# Mutating a minibinder against D-xylose 1-dehydrogenase

The target is bacterial D-xylose 1-dehydrogenase, an enzyme that oxidizes xylose. Its site combines loops and helices bearing both hydrophobic and charged side chains, and faces a three-helix, 63-residue minibinder.

Target sequence: MSGRFSGKIALITGAASGIGAAFARLAVAEGAEGLALLDRDSNRLSALAEVLERPTVLAGGDVGDVALWADFEARIGARFGRIELALANAGIGHPMMPIAELEPEMWSRVINVNLTGAFLTLRTALRLMNDDGAIVLVSSSMGVKPSPNTAGYGASKAALIHLAKIAALEAAPRGIRVNAIAPGGVETPLFRDADFFKGLIKQTGSERSAFDTLASRTPLGRYASAEETAGLIAFLMSDAAAQVTGANFVADAGMTL

Starting binder: DISEEDREWMKEFIKSMKKMVKEGMDDEALDFFSEMAFDFGFDPDDFDDELLEELSDLFYEIL

Predicted structure:
């Protein structure tokens, strides 16, 4: 049985964990023929590729590294000849501090990964992509609603929303759609190993209730899972979203309202 | 398999959130951490016991 992505090649950055890994697994489950995966953690990339059991091209390194992308693009072309789907998902944050105290190096590191890296992903995708393909850029709710002490992160993520619109206009003659998503908070497995969270499980009676306590300020009362976010990405990549381009889908449980 | 540089970056991140909590910005620190988990790819295997203890100390103060 084929799924929504039967025969398609997906390029994914930030692929070794979180949303990227969840989308890689979803794409394979829905018939993806092969994947091009980029992450700084080469070991986790290799481990993921083994589990996926599909043809892959892997790049380990900084998503903002131009030489890395030149090599990666060439190897994708040699292996697959084209792609149909691309997810620009790699990102990092910086320590929380006022703009006046934010070290230029911290700013530059975040811009390099979140914005330059997304640009290089988008550039490579558009050079390799067949007509009628689809691209998603992963922004953030903090790219939609400002928060003090997050200037590098927030600015970089806001820029992706606008970049997606520009790319959508340029790619539309080729039937290629480009959209952004703006996720909010996430359930992280890191909490499960922390003593405070084990205590919260005992206090509230379940892991679900413990997570819901952390997410109590959201209108829907919970954080998203990586799998739920990957599901929204999959919709945007699919033919069901044929009229959706240049959009930003805020998926933050209502936190930005 | 995070690098020593990445571990130091995470330590500075947690330190900054503790400072925000001491300044009464508990909700903002929680929100930013929760938002960032996807981007950093926060994975328990990447955190040593020291980092997990620092994280627990932070969230005890928030909660």
């Amino acid at each position: 049985m084929s799924g929504r992505f039967s025969g398609k090649i997906a390029l994914i950055t930030g692929a070794a964990s979180g949303i990227g890994a969840a989308f890689a697994r979803l794409a394979v489950a829905e018939g993806a023929e092969g994947l091009a995966l980029l992450d700084r953690d080469s070991n986790r990339l290799s481990a993921l590729a083994e589990v996926l059991e599909r043809p892959t091209v892997l790049a380990g390194g900084d998503v903002g590294d131009v030489a890395l992308w030149a090599d990666f693009e060439a190897r994708i072309g040699a292996r697959f000849g084209r792609i149909e789907l691309a997810l620009a998902n790699a990102g990092i944050g910086h320590p929380m501090m006022p703009i006046a105290e934010l070290e230029p190096e911290m700013w530059s590191r975040v811009i390099n990964v979140n914005l330059t890296g997304a640009f290089l992903t988008l550039r490579t995708a558009l050079r390799l992509m067949n007509d009628d393909g689809a691209i998603v850029l992963v922004s953030s709710s903090m790219g939609v609603k400002p928060s003090p002490n997050t200037a590098g992160y927030g600015a970089s993520k806001a820029a992706l929303i606008h970049l997606a619109k520009i790319a959508a206009l340029e790619a539309a003659p080729r039937g290629i759609r480009v959209n952004a998503i703006a996720p909010g908070g996430v359930e992280t497995p890191l909490f499960r190993d922390a003593d405070f969270f084990k205590g919260l499980i005992k206090q509230t009676g379940s892991e679900r209730s413990a997570f819901d306590t952390l997410a109590s300020r959201t209108p829907l009362g919970r954080y998203a899972s990586a799998e739920e976010t990957a599901g929204l990405i999959a919709f945007l990549m699919s033919d069901a979203a044929a009229q959706v381009t240049g959009a930003n889908f805020v998926a933050d449980a209502g936190m930005t309202l | 398999d995070i690098s020593e540089e990445d571990r130091e970056w995470m330590k500075e991140f947690i330190k900054s959130m503790k400072k925000m909590v001491k300044e009464g910005m508990d909700d903002e620190a929680l929100d930013f951490f929760s938002e960032m988990a996807f981007d950093f790819g926060f994975d328990p295997d990447d955190f040593d016991d020291e980092l997990l203890e620092e994280l627990s100390d932070l969230f005890y103060e928030i909660l």

No binder here has been made or tested; all structures and binding effects are predictions. Each design mutates the best design so far and is compared with it. Mutated positions always belong to the binder.

## 1. Position 32

Tell me if F to Y at position 32 compromises predicted binding.

Result: It doesn't; it strengthens it. This helix 2 ring still lies against target M96, M142, T150 and Y153, and its new hydroxyl hydrogen-bonds to the backbone of target H94. Adding a polar anchor without sacrificing packing probably explains the gain. Y32 is carried forward.

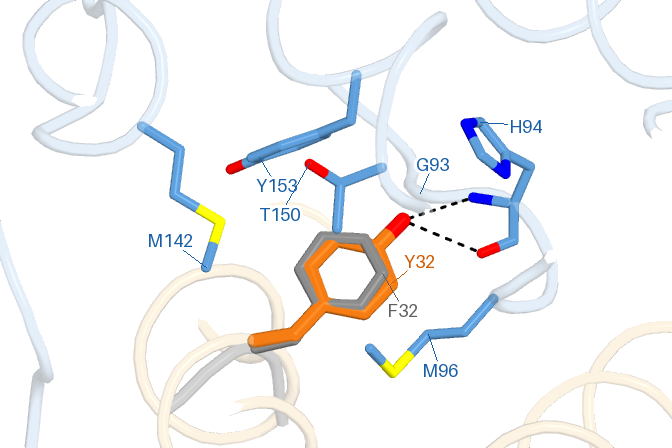
F to Y at position 32, with the old side chain gray, the new one orange, and target residues including H94, M96 and Y153 blue. Each close-up shows one of several predicted models, with close polar atoms joined by dashes; a bond that most other predictions lack is treated as absent in the text.

## 2. Positions 33 and 44

True or false: F to R at position 33, with P to D at position 44, strengthens predicted binding.

Result: False; it gets far weaker, and no reliable bound arrangement emerges. Originally F33 touches target F191, and P44 touches target P189 and L190. Charges may suit this hydrophobic patch poorly, though neither mutation can be blamed individually.

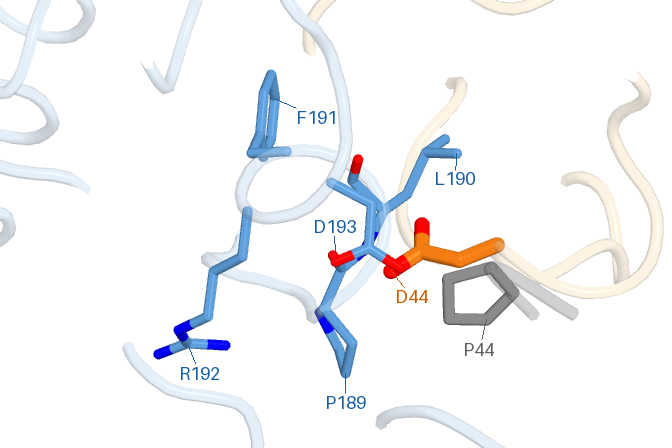
P to D at position 44, near target P189, L190 and D193.

## 3. Positions 38 and 44

May I ask whether F to Y at position 38, with P to I at position 44, is bad news for predicted binding?

Result: Yes, it's bad news. Y38 keeps target I19 and V186, trades P183 for G18 and A226, and hydrogen-bonds to the target's E187 backbone. In the binder's loop, I44 exchanges target P189 for D193. These contacts don't clearly explain the decline.

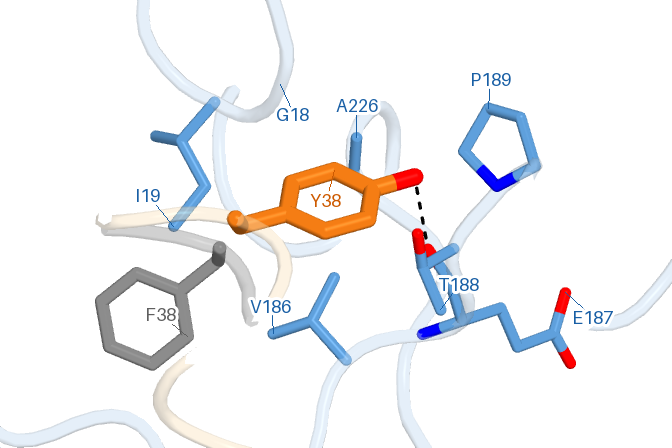
F to Y at position 38, near target I19, V186 and E187.

## 4. Positions 12 and 59

Does E to T at position 12, with F to Y at position 59, make a weaker predicted binder?

Result: Yes, weaker. T12 rests on target P95, which the glutamate only grazed. Y59 adds target L214 to F191 and F196. Its hydroxyl finds no target hydrogen bond and may be costly among hydrophobic neighbours, but either mutation could be responsible.

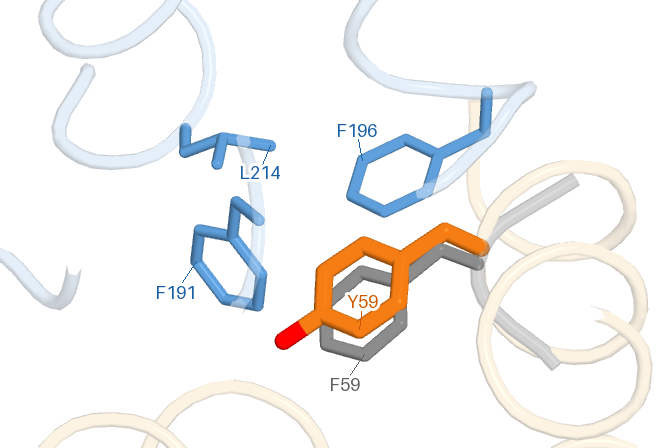
F to Y at position 59, near target F191, F196 and L214.

## 5. Positions 38 and 56

Would you expect F to N at position 38, with S to D at position 56, to loosen the binder's hold?

Result: No, the predicted hold tightens. The smaller N38 retains target I19 and V186 and hydrogen-bonds to the target's G184 backbone. On helix 3, D56 preserves the serine's hydrogen bonds to the backbone of target D195 and F196 and now touches A194, despite the like charge of D195 nearby. Better polar pairing may help, but the credit cannot be divided. Both mutations are carried forward.

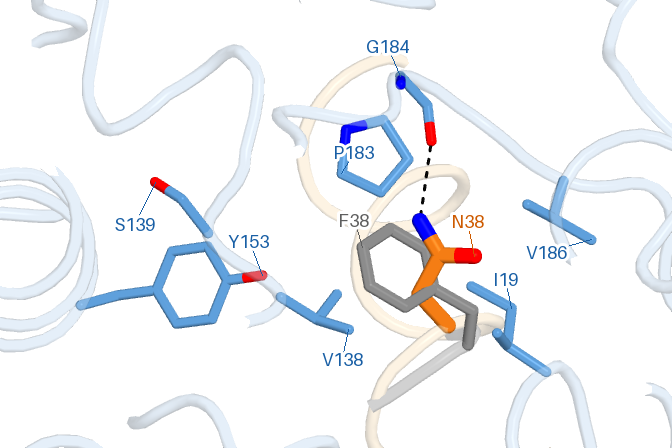
F to N at position 38, near target I19, G184 and V186.

## 6. Positions 30 and 35

Relative to the best design so far, is L to Y at position 30, with E to S at position 35, predicted to bind more tightly or more loosely?

Result: More loosely. Y30 packs and hydrogen-bonds with target L214 and Y223, which leucine hardly reached. The short S35 keeps target S141 and M142 but loses the S140 hydrogen bond and G184 contact. The glutamate's reach may matter more than the added ring.

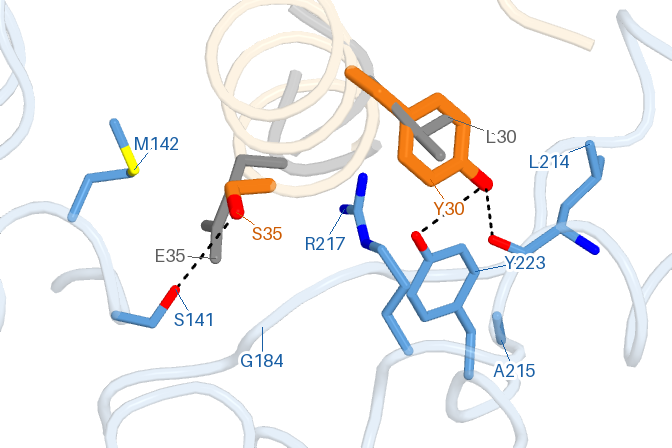
L to Y at position 30 and E to S at position 35, near target S141, L214 and Y223.

## 7. Position 33

Tell me if F to A at position 33 compromises predicted binding.

Result: Yes, it does. The ring rests on target F191, whereas alanine makes no lasting target contact. This single mutation suggests that hydrophobic bulk matters here, consistent with design 2.

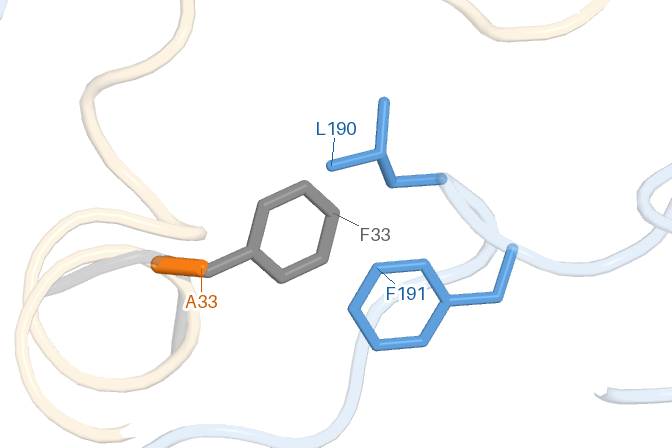
F to A at position 33, near target L190 and F191.

## 8. Positions 16 and 32

True or false: S to N at position 16, with Y to F at position 32, strengthens predicted binding.

Result: False; it gets much weaker. Both residues keep their packing, but position 16 loses its hydrogen bond to the target's M96 backbone, and position 32 its bond to the H94 backbone. Design 1 suggests that removing the tyrosine hydroxyl explains at least part of the drop.

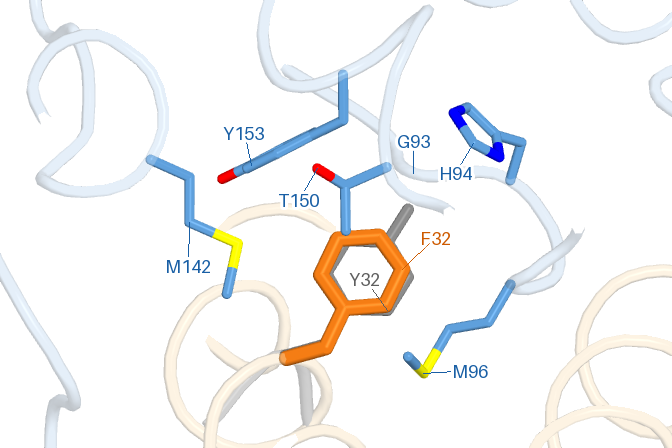
Y to F at position 32, near target H94, M96 and Y153.

## 9. Position 25

May I ask whether M to Q at position 25 is bad news for predicted binding?

Result: No, neither good nor bad. This loop residue swaps packing against target P148 for a hydrogen bond to target N149, apparently an even trade. The mutation is not kept from this design.

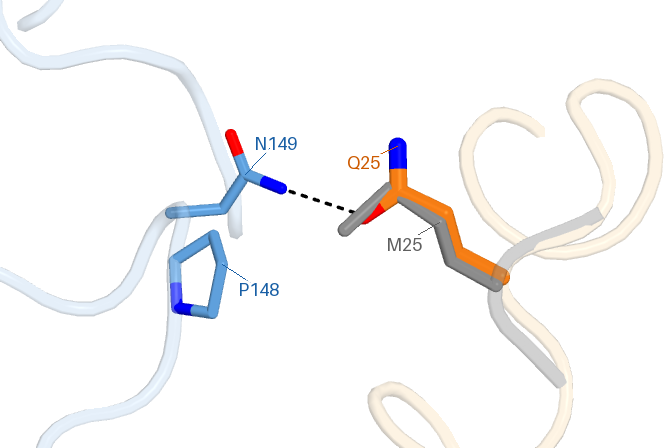
M to Q at position 25, near target P148 and N149.

## 10. Positions 12 and 17

Does E to K at position 12, with M to V at position 17, make a weaker predicted binder?

Result: Yes, far weaker. Position 12 still only brushes the target, and V17 touches target M96 as methionine did. Elsewhere, binder F13 loses target H94 and binder F40 loses target G93. Valine's poor fit in helices could disturb helix 1, but the mutated residues' contacts don't explain so large a drop.

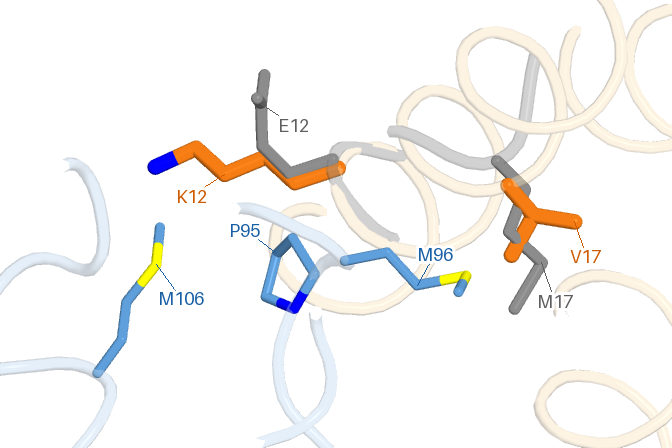
E to K at position 12 and M to V at position 17, near target P95, M96 and M106.

## 11. Positions 39 and 59

Would you expect D to T at position 39, with F to I at position 59, to loosen the binder's hold?

Result: Yes, the predicted hold loosens greatly. D39 forms a salt bridge with target K157 and a hydrogen bond with target Y153; neutral threonine loses both. I59 keeps target F191 and F196 but no longer reaches L214. The lost charge pair is a plausible cause, though it is not isolated.

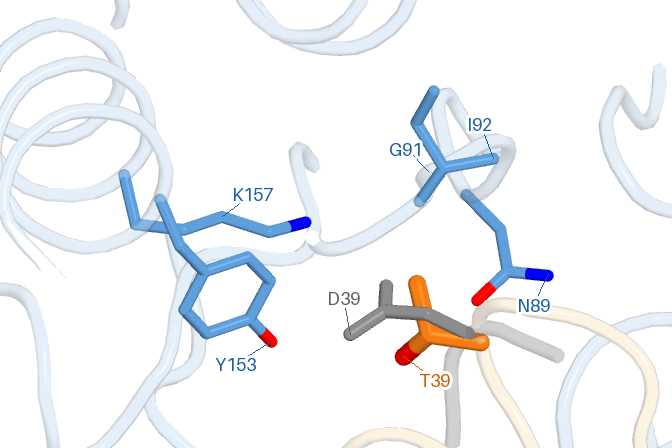
D to T at position 39, near target G91, Y153 and K157.

## 12. Position 47

Relative to the best design so far, is F to A at position 47 predicted to bind more tightly or more loosely?

Result: Neither; it is about the same. This loop position loses its contact with target L190, but binder F33 now touches that leucine, perhaps compensating. F47 stays.

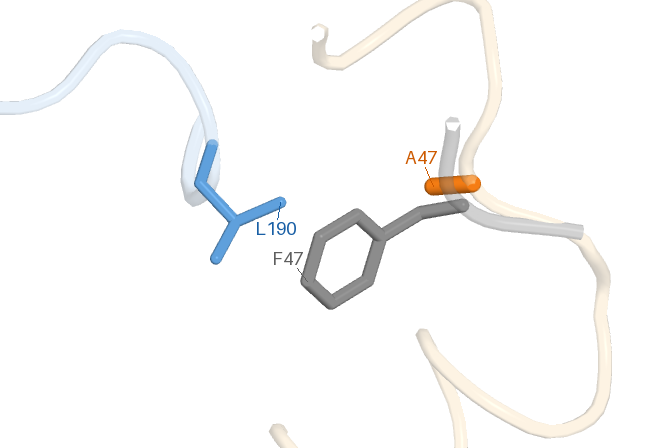
F to A at position 47, near target L190.

## 13. Positions 31 and 42

Tell me if D to G at position 31, with F to A at position 42, compromises predicted binding.

Result: Yes, severely. G31 loses the salt bridge to target R217, and glycine may also destabilize helix 2. A42 scarcely reaches target L190, where the ring used to rest. Either loss could contribute.

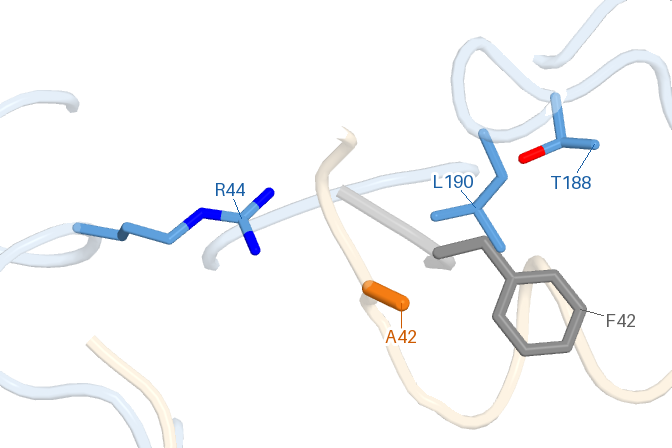
F to A at position 42, near target R44, T188 and L190.

## 14. Positions 25 and 34

True or false: M to Q at position 25, with S to M at position 34, strengthens predicted binding.

Result: True, it improves. Q25 again hydrogen-bonds to target N149. M34 gives up the serine's hydrogen bond to target Y223 but packs against both that ring and target F191, keeping its backbone bond to target V186. Since Q25 alone changes little, the gain probably comes from methionine's flexible, nonpolar chain meeting these rings. Both mutations are carried forward.

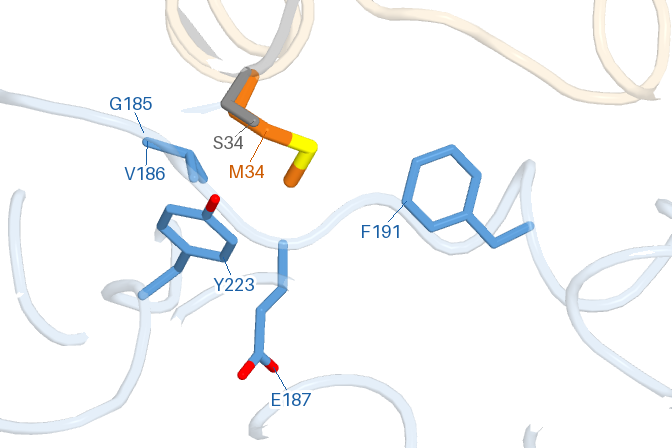
S to M at position 34, near target V186, F191 and Y223.

## 15. Positions 43 and 52

May I ask whether D to E at position 43, with L to F at position 52, is bad news for predicted binding?

Result: No, it makes little difference. E43 touches target S17 and R44 but loses the R44 salt bridge. F52 adds target L190 and A194 to its D193 contact. Gains and losses may cancel, and neither mutation is kept.

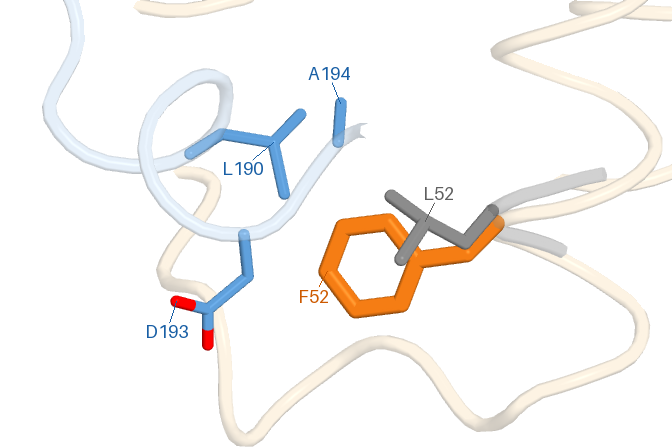
L to F at position 52, near target L190, D193 and A194.

## 16. Positions 9 and 20

Does W to F at position 9, with M to A at position 20, make a weaker predicted binder?

Result: No, it is essentially unchanged. F9 loses target H94 and the hydrogen bond to the G93 backbone, but retains P95, M106 and R109. A20 keeps target M96 and loses N149. The remaining helix 1 packing seems sufficient, though neither mutation is kept.

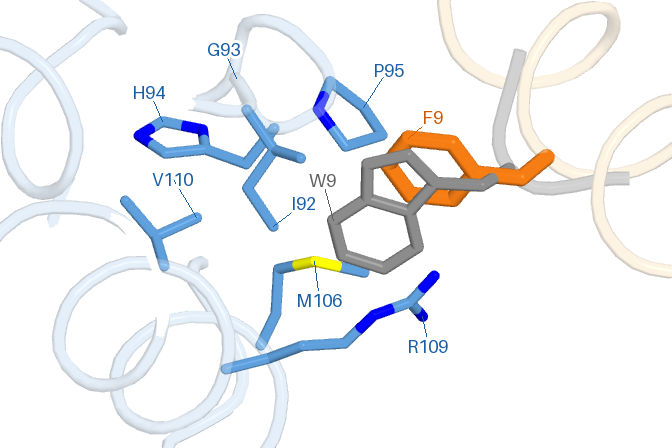
W to F at position 9, near target G93, P95, M106 and R109.

## What the predictions favor

The best overall is design 14, which carries Q25, Y32, M34, N38 and D56. It is predicted to bind far better than the starting binder, with a confidently modelled interface.

Final binder: DISEEDREWMKEFIKSMKKMVKEGQDDEALDYFMEMANDFGFDPDDFDDELLEELDDLFYEIL

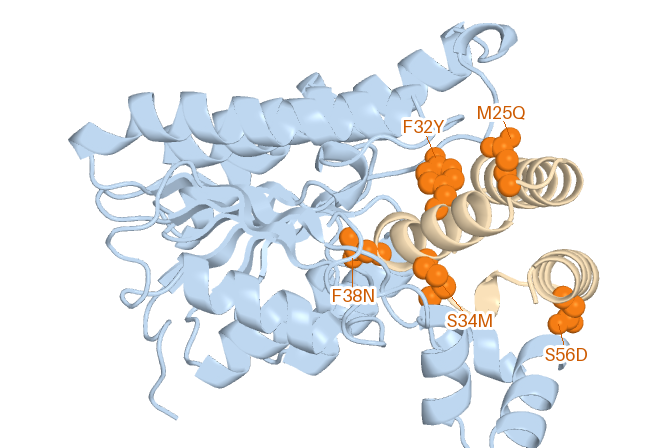
The final complex, with the target pale blue, the binder pale orange and the mutated side chains as orange spheres.

The predictions favor a binder anchored by helix 2. The clearest preferences are tyrosine at position 32, bonding to the target's H94 backbone, a hydrophobic ring at 33 against target F191, and methionine at 34 against target F191 and Y223.

Paired mutations give less certain support to acidic D31 and D39 opposite target R217 and K157, and to a long polar E35 reaching target S140 and S141. The same caution applies to N38 with D56, to S16 bonding to the target's M96 backbone, and to phenylalanines at 42 and 59 covering target L190 and F196.

Binder positions 9, 20, 25, 43, 47 and 52 tolerate the mutations tried. The predictions argue against shrinking F33, removing the Y32 hydroxyl and, more tentatively, placing charges against the target's P189 to F191 patch or stripping the acids from helix 2.